Student: A lone tyrosine sits among the leucines and alanines of this site on a Thermus protein containing a polymerase nucleotidyl transferase domain.

The target is: MTREEALAKLTSPEVRSLMERHQVRRLHLVGSHARGEAGEGSDLDLLVEFFPMSPEQHAAAYLGLLLDLEAILGCPVDLLEAGAVVNPFLQESLLRDRQEVYAA

The starting nanobody, numbered sequentially along its chain, is: EVQLVESGGGLVEAGGSLRLSCVASGLTSSILIMAWFRQVPGQEREFVSHIITRGGKTYYADSVKGRFTISRDNAKNAMYLQMNELKPDDTAVYYCAASDYIGISGGLGDPYQFWGQGTQVTVSS

In silico complex, binder last:
């Protein structure tokens, strides 16, 4: 999947509905797809921020969003959360390359 | 099938520390969330902490925030709970739990399908 194909799918009304259903505040495309460097078989890397919620709500939202996104996109998704990444090299890379695809 | 085994429980004085371990075996590649729960006999299980296997995002119950730290080692399929500044109220059986893709239904059901046998933590005054 190209960067342009990923962006088109991620900004679709169907994905927007998922963001609202799972209480997503922001979603960014990151990694090789965001850089236009994705090879065949690359996972789609996403960086998500949820609205504040209880831990129980968070578990359901994370799992549900991942499953629903993979179903709509038809490819494996690597769903990372903002603020969880403590590796400074990975954090710097994610911030540099990120492309916003949804904001509530 | 995933199997979870806890260890590291014991008796400790108030103010002390313990480190719990949970090792997962079996079909572990699909695990998305690992969690700690605790239970006092006759009461419902209480959420303690969970960690998302991808990226390591952590969440804590208010009662343990700042005192407990959850972590994991992906290579060993292991999760840990470092418990500091223990209080008598932390006395419970601690359970490891995990969730995978198979347990996800469209907004229904308990997200945790796999549970360990539990390890006793007793904090004396």
């Amino acid at each position: 999947m190209t960067r342009e194909e990923a962006l088109a799918k991620l900004t679709s009304p169907e994905v927007r509905s998922l963001m609202e259903r799972h209480q997503v505040r922001r979603l960014h495309l990151v990694g090789s797809h965001a850089r236009g460097e994705a090879g065949e078989g690359s996972d789609l890397d996403l960086l998500v921020e949820f609205f504040p919620m209880s831990p129980e709500q968070h578990a359901a939202a994370y799992l549900g969003l991942l499953l629903d996104l993979e179903a709509i996109l038809g490819c494996p998704v690597d769903l990372l959360e903002a603020g969880a990444v403590v590796n400074p090299f990975l954090q710097e890379s994610l911030l540099r390359d990120r492309q916003e695809v949804y904001a509530a | 099938e995933v199997q979870l085994v806890e260890s590291g429980g014991g008796l400790v004085e108030a103010g002390g520390s313990l480190r719990l371990s949970c090792v997962a075996s079996g079909l572990t590649s699909s695990i998305l969330i690992m969690a700690w729960f605790r239970q006092v006999p006759g009461q419902e299980r209480e959420f303690v902490s969970h960690i998302i296997t991808r990226g390591g995002k952590t969440y804590y119950a208010d009662s343990v925030k700042g005192r407990f730290t959850i972590s994991r080692d992906n290579a060993k399929n292991a999760m840990y709970l470092q418990m500091n500044e223990l209080k008598p109220d932390d006395t419970a059986v601690y359970y490891c739990a995990a969730s995978d893709y198979i347990g996800i239904s469209g907004g229904l059901g308990d997200p945790y399908q796999f549970w360990g046998q539990g390890t006793q933590v007793t904090v004396s005054s």

How do they meet?

Tutor: The binder's Leu32, Ile33, Tyr101 and Ile104 cover a hydrophobic stretch of target helix, while its His50 and Tyr59 hydrogen-bond to target His58. All structures and binding changes here are computed, not measured. Each trial edits the reference, meaning the best design so far.

Student: Is P111L+Y112N an upgrade?

Tutor: No, a large predicted downgrade. Both original CDR3 residues only graze target Ala59, with the proline also near Leu63. Such light contacts don't explain the loss.

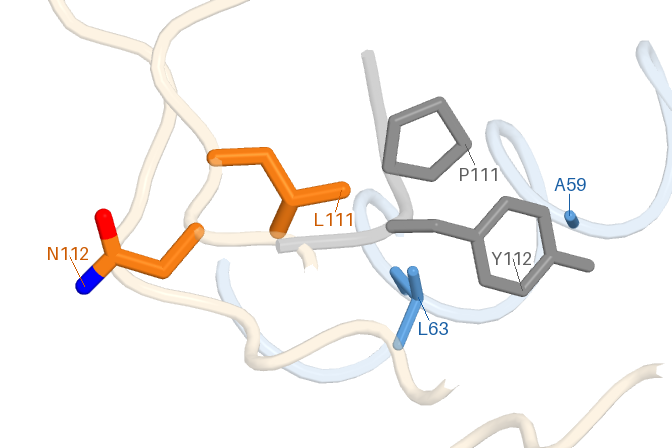
P111L+Y112N near target Ala59 and Leu63, with old side chains gray, new ones orange and target residues blue. These views use one predicted model apiece and draw its polar contacts as dashes; the text follows the consensus of the predictions, so the two can differ.

Student: Is binding impaired by P111D+Y112H?

Tutor: Yes, severely, in the prediction. The variant has no reliable placement to inspect, but a second loss here suggests that one or both original residues support the loop's shape.

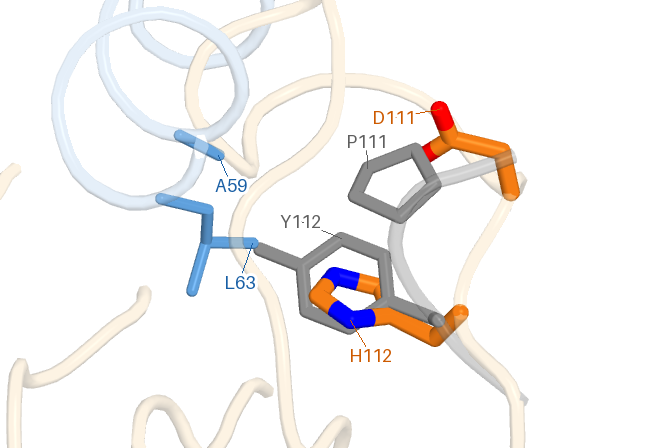
P111D+Y112H beside target Ala59 and Leu63.

Student: Is Y59H+Y101L+Y112R likely to harm binding?

Tutor: Yes, it is expected to be very harmful. In the reference, binder Tyr59 hydrogen-bonds to target His58 and Glu81, and binder Tyr101 rests on target Leu66. Those contacts may suffer, but no edit can be singled out.

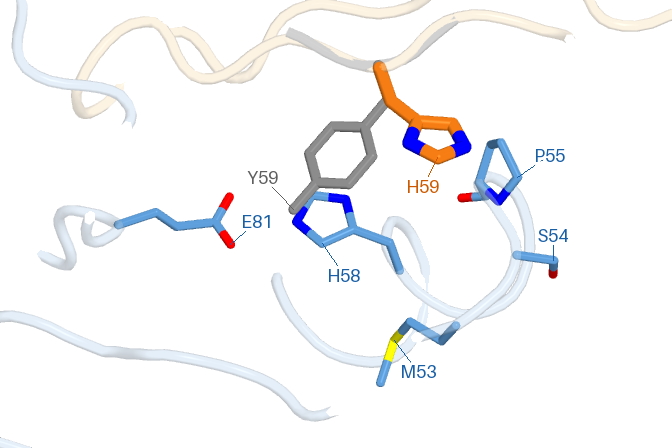
Y59H near target Pro55, His58 and Glu81.

Student: Is the I52R+R54P+Y59R variant a weaker or stronger partner?

Tutor: Weaker, by prediction. In CDR2, Ile52 lies against target His58 and Tyr62, and the binder's Arg54 hydrogen-bonds to the backbone of target Val77. Proline cannot donate that bond, and the new arginines may bring charge where neutral side chains fit better.

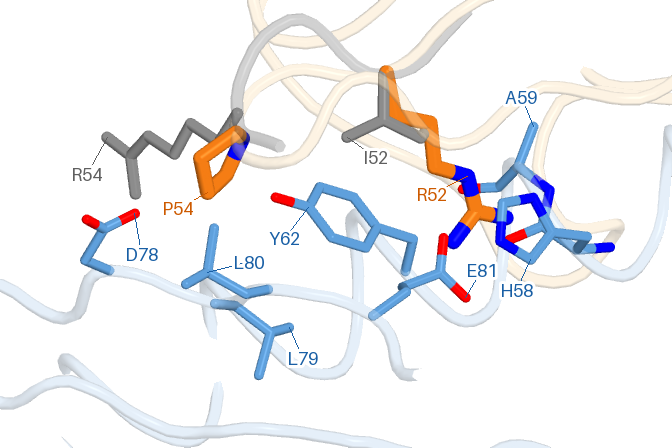
R54P+I52R with target His58, Tyr62 and Asp78 through Glu81.

Student: Should Y59H alone be considered a gain-of-binding variant?

Tutor: No, it loses predicted binding. Histidine is shorter than tyrosine and probably cannot bridge target His58 and Glu81 in the same way. The earlier triple containing it fares worse still, suggesting its companions add damage.

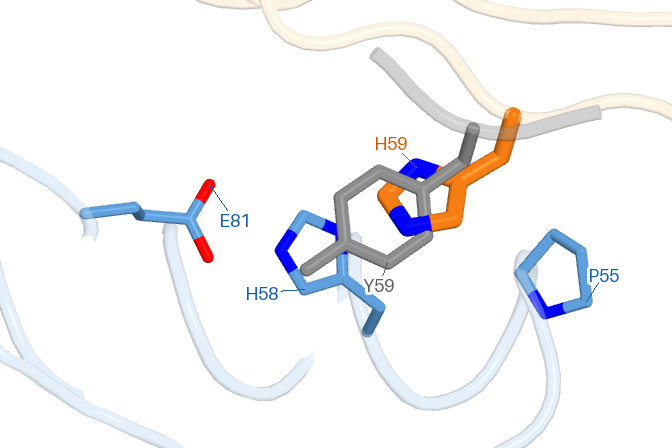
Y59H facing target Pro55, His58 and Glu81.

Student: Is S99W an upgrade?

Tutor: No, more of a sidegrade as modelled. CDR3's Ser99 skims target Leu63, whereas tryptophan rests on target Ala60 and the binder shifts. New contacts with target Glu56 and Tyr62 seem to offset lost hydrogen bonds to target His58 and Val77. The start remains the reference.

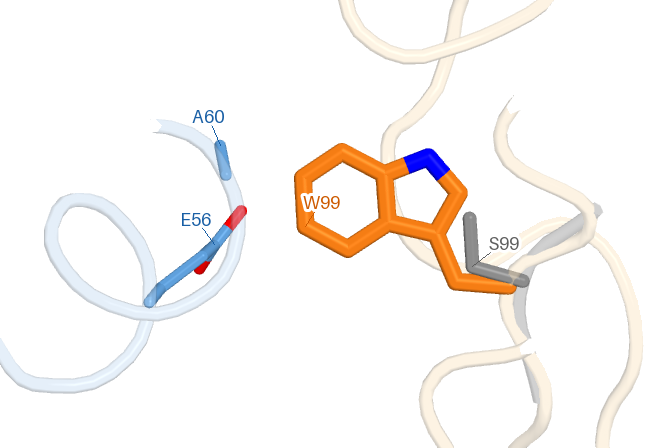
S99W with target Glu56 and Ala60.

Student: Is binding impaired by G55E?

Tutor: Yes, predicted binding is impaired. CDR2's Gly55 lightly touches target Leu80 and Ala84. Glutamate might crowd that spot, repel target Glu81 or strain a turn that needs glycine's flexibility.

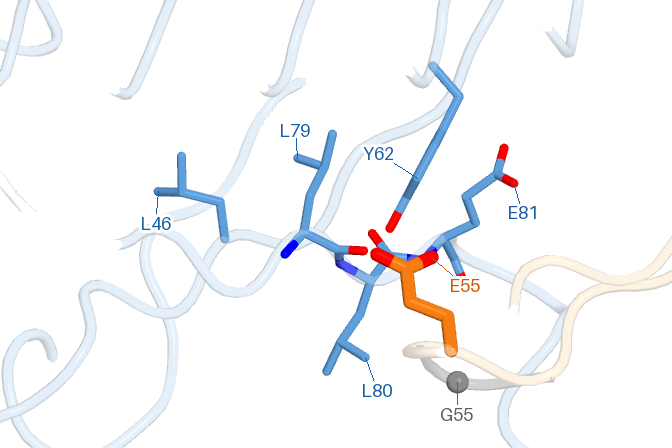
G55E near target Tyr62, Leu80 and Glu81.

Student: Is L32V+K57F+I104L likely to be harmful?

Tutor: Yes, the prediction points to harm. The binder's Leu32 and Ile104 together cover target Leu63, Leu66 and Leu67, and binder Lys57 lies along target Glu81 and Ala84. Altered hydrophobic shapes could be responsible, as could removing a positive charge beside glutamate.

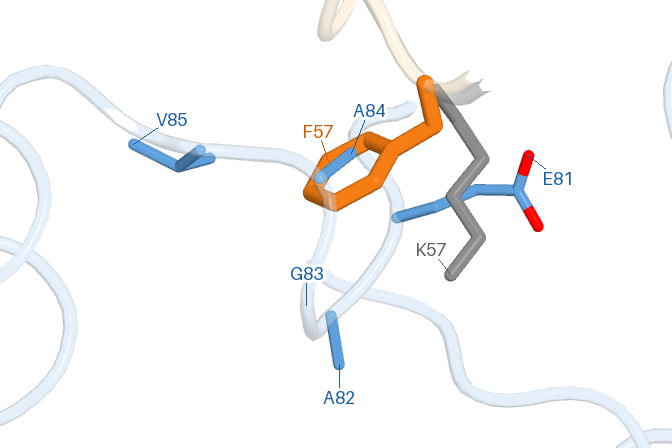
K57F beside target Glu81 through Val85.

Student: Is H50N+R54F a weaker or stronger partner?

Tutor: Much weaker, it appears from the model. Binder His50 touches target Pro55 and Ala59 and hydrogen-bonds to target His58. Asparagine may fill that space poorly, while phenylalanine cannot make arginine's bond to target Val77. Either could matter.

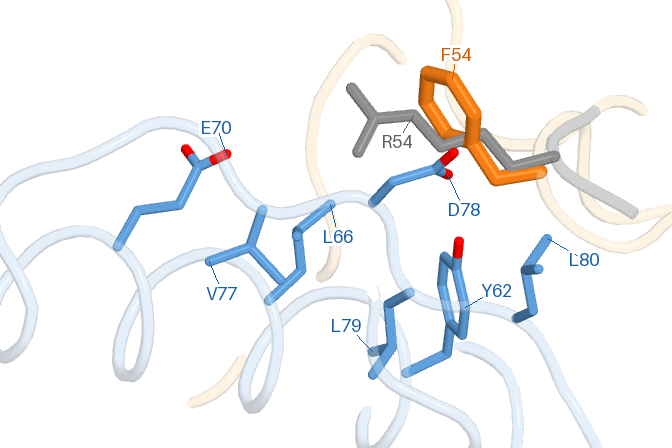
R54F among target Tyr62, Glu70, Val77 and Leu79.

Student: Should G55N+S99V+I104F count as a gain of binding?

Tutor: No, it is computed to lose binding. It replaces the CDR2 glycine, enlarges the serine near target Leu63 and puts a ring where isoleucine meets target Leu63 and Leu67. Crowding is plausible, but there is no dependable structure to confirm it.

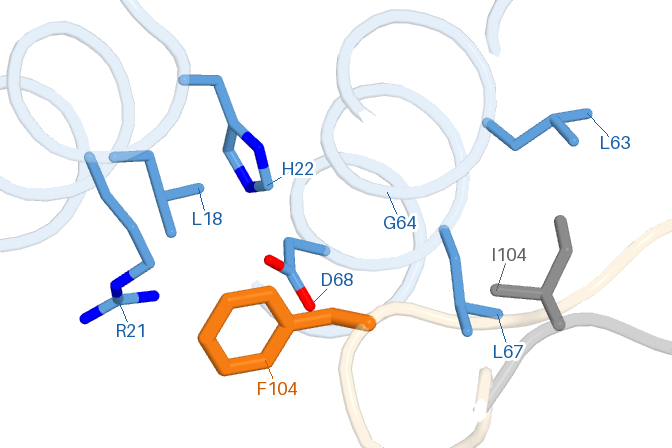
I104F near target Leu63, Gly64 and Leu67.

Student: Is I52F an upgrade?

Tutor: Yes, a large predicted upgrade. Phenylalanine keeps isoleucine's contacts with target His58 and Tyr62 and also reaches Leu63, probably filling this hydrophobic space more fully. The backbones of binder Gly56 and Lys57 gain hydrogen bonds to target Tyr62 and Glu81 respectively, although binder Tyr59 loses its bond to target His58. This variant becomes the reference.

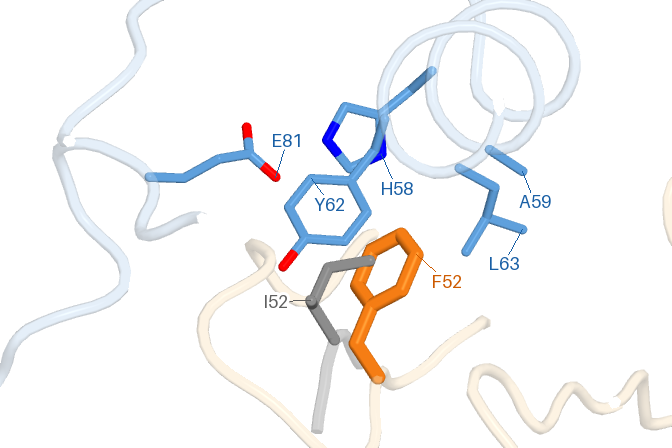
I52F with target His58, Tyr62 and Leu63.

Student: Is binding impaired by F52M+P111T?

Tutor: Not at all; predicted binding is enhanced. Methionine holds target His58 and Tyr62 and trades Leu63 for Ala59. Binder Arg54 gains backbone hydrogen bonds with target Tyr62 and Leu79, perhaps because a flexible side chain lets CDR2 settle against the target strand. Threonine touches the target as lightly as proline does but could alter CDR3's shape, so neither edit gets sole credit. Both carry forward.

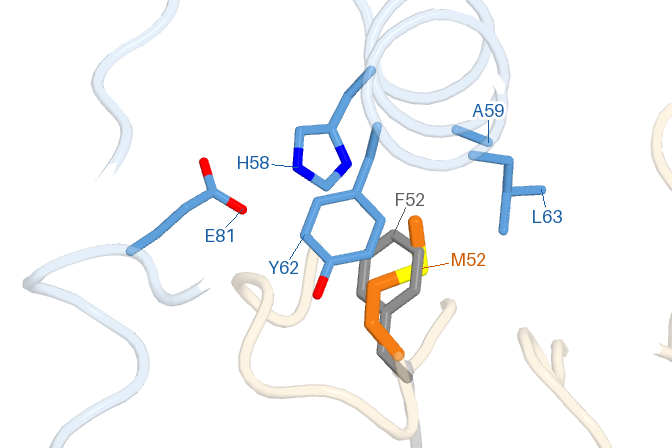
F52M with target His58, Ala59 and Tyr62.

Student: Is Y59P+Y101I likely to be harmful?

Tutor: Yes, likely harmful as modelled. Proline keeps only a trace of tyrosine's packing against target Pro55 and His58. Binder Tyr101 lies on target Leu67 and hydrogen-bonds to target Glu70, whereas isoleucine finds no lasting contact. The binder shifts, losing backbone pairing with target Leu79 and Glu81, and new packing by binder Ile102 apparently cannot compensate.

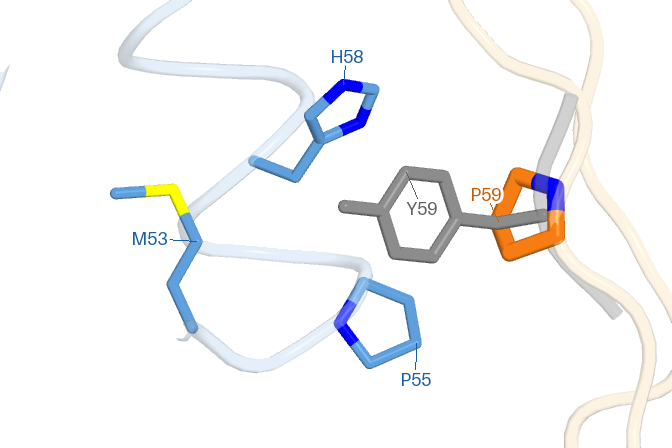
Y59P near target Pro55 and His58.

Student: Is I33V+G56N a weaker or stronger partner?

Tutor: Far weaker, according to the prediction. CDR1's Ile33 rests on target Leu63, and the backbone of binder Gly56 bonds to target Tyr62. Valine offers less hydrophobic surface, and asparagine may distort the CDR2 turn.

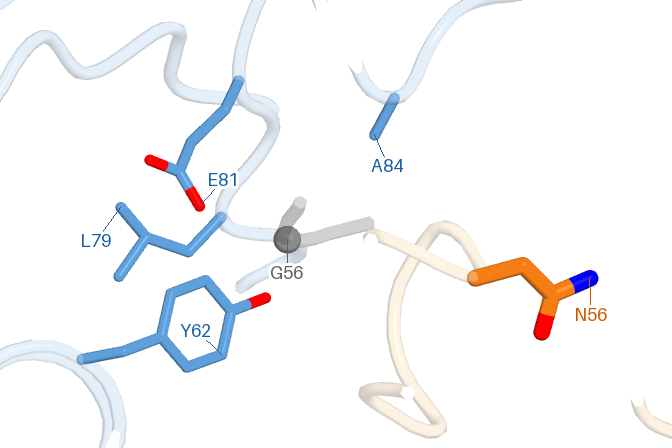
G56N near target Tyr62, Glu81 and Ala84.

Student: Should M52K+G55N be considered a gain-of-binding variant?

Tutor: No, predicted binding falls sharply. Lysine brings a charge where methionine nestles among target His58, Ala59 and Tyr62, and burying it is probably costly. Replacing binder Gly55 may also disturb its backbone pairing with target Glu81.

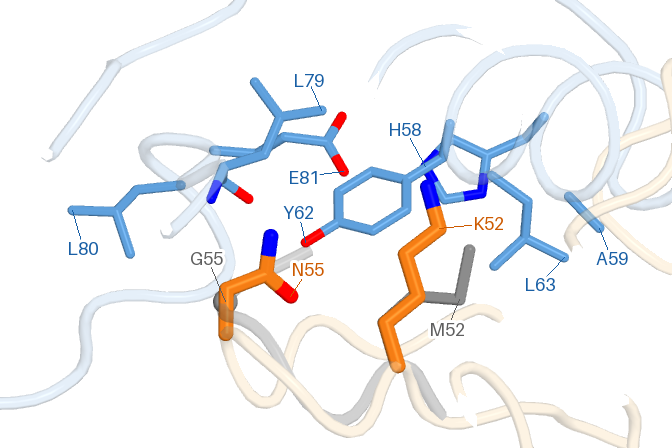
M52K+G55N with target His58, Tyr62 and Glu81.

Student: Is M52L+R54L+Y101L an upgrade?

Tutor: Yes, a predicted upgrade, and the new reference. Binder Leu52 meets target His58, Tyr62 and Glu81. Binder Leu54 gives up arginine's hydrogen bonds and its salt bridge to target Glu70, lying instead along target Asp78, Leu79 and Leu80. Binder Leu101 also leaves target Glu70, covering Leu66 and Leu67.

More CDR2 backbone bonds disappear, but the binder's Leu32, Ile33 and Phe47 gain packing, so hydrophobic fit seems to outweigh the polar losses. Y101L also appears in an earlier losing trial, which shows why a group's result cannot be assigned to each member.

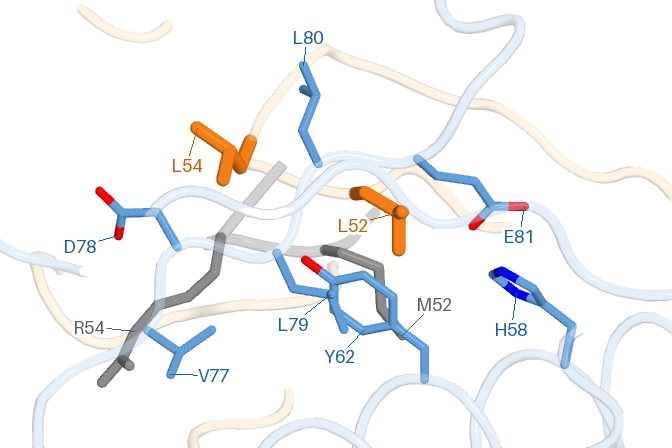
R54L+M52L with target His58, Tyr62 and Asp78 through Glu81.

Student: Is binding impaired by L32N+G55N?

Tutor: Yes, heavily, as computed. Binder Leu32 covers target Leu63 and Leu66, a surface probably ill suited to polar asparagine. The binder also loses Gly55 again, so the effects cannot be separated.

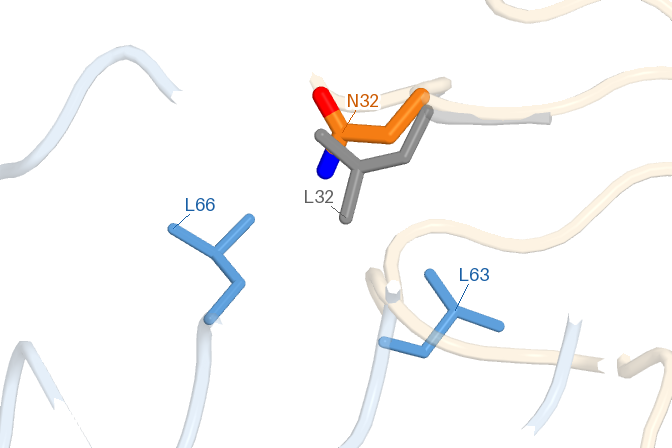
L32N beside target Leu63 and Leu66.

Student: Which design is best overall?

Tutor: The one carrying I52L+R54L+Y101L+P111T relative to the start. Its predicted binding is far better, and its interface is modelled with confidence.

Its sequence is: EVQLVESGGGLVEAGGSLRLSCVASGLTSSILIMAWFRQVPGQEREFVSHILTLGGKTYYADSVKGRFTISRDNAKNAMYLQMNELKPDDTAVYYCAASDLIGISGGLGDTYQFWGQGTQVTVSS

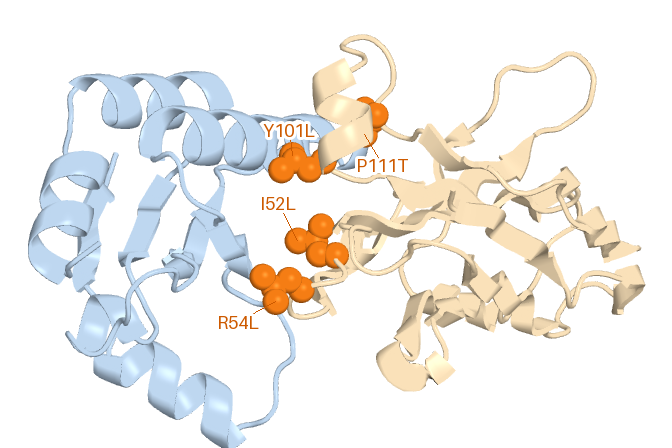
The final complex, with the target pale blue, the binder pale orange and side chains differing from the start as orange spheres.

Student: What does this target want from a binder?

Tutor: The predictions favor hydrophobic side chains at binder positions 32, 33, 101 and 104, over the target helix from Ala59 to Leu67. Binder position 52, beside target His58 and Tyr62, gives the clearest gain: phenylalanine helps alone, while methionine and leucine succeed in combinations. Leucine at binder position 54 appears to suit the target strand, and the binder's His50 and Tyr59 supply hydrogen bonds around target His58 and Glu81.

They also favor keeping binder Gly55 and, less certainly, Gly56 and Tyr112. They disfavor replacing binder Tyr59 and, judging only from combined edits, placing a positive charge at position 52 or a polar side chain at position 32.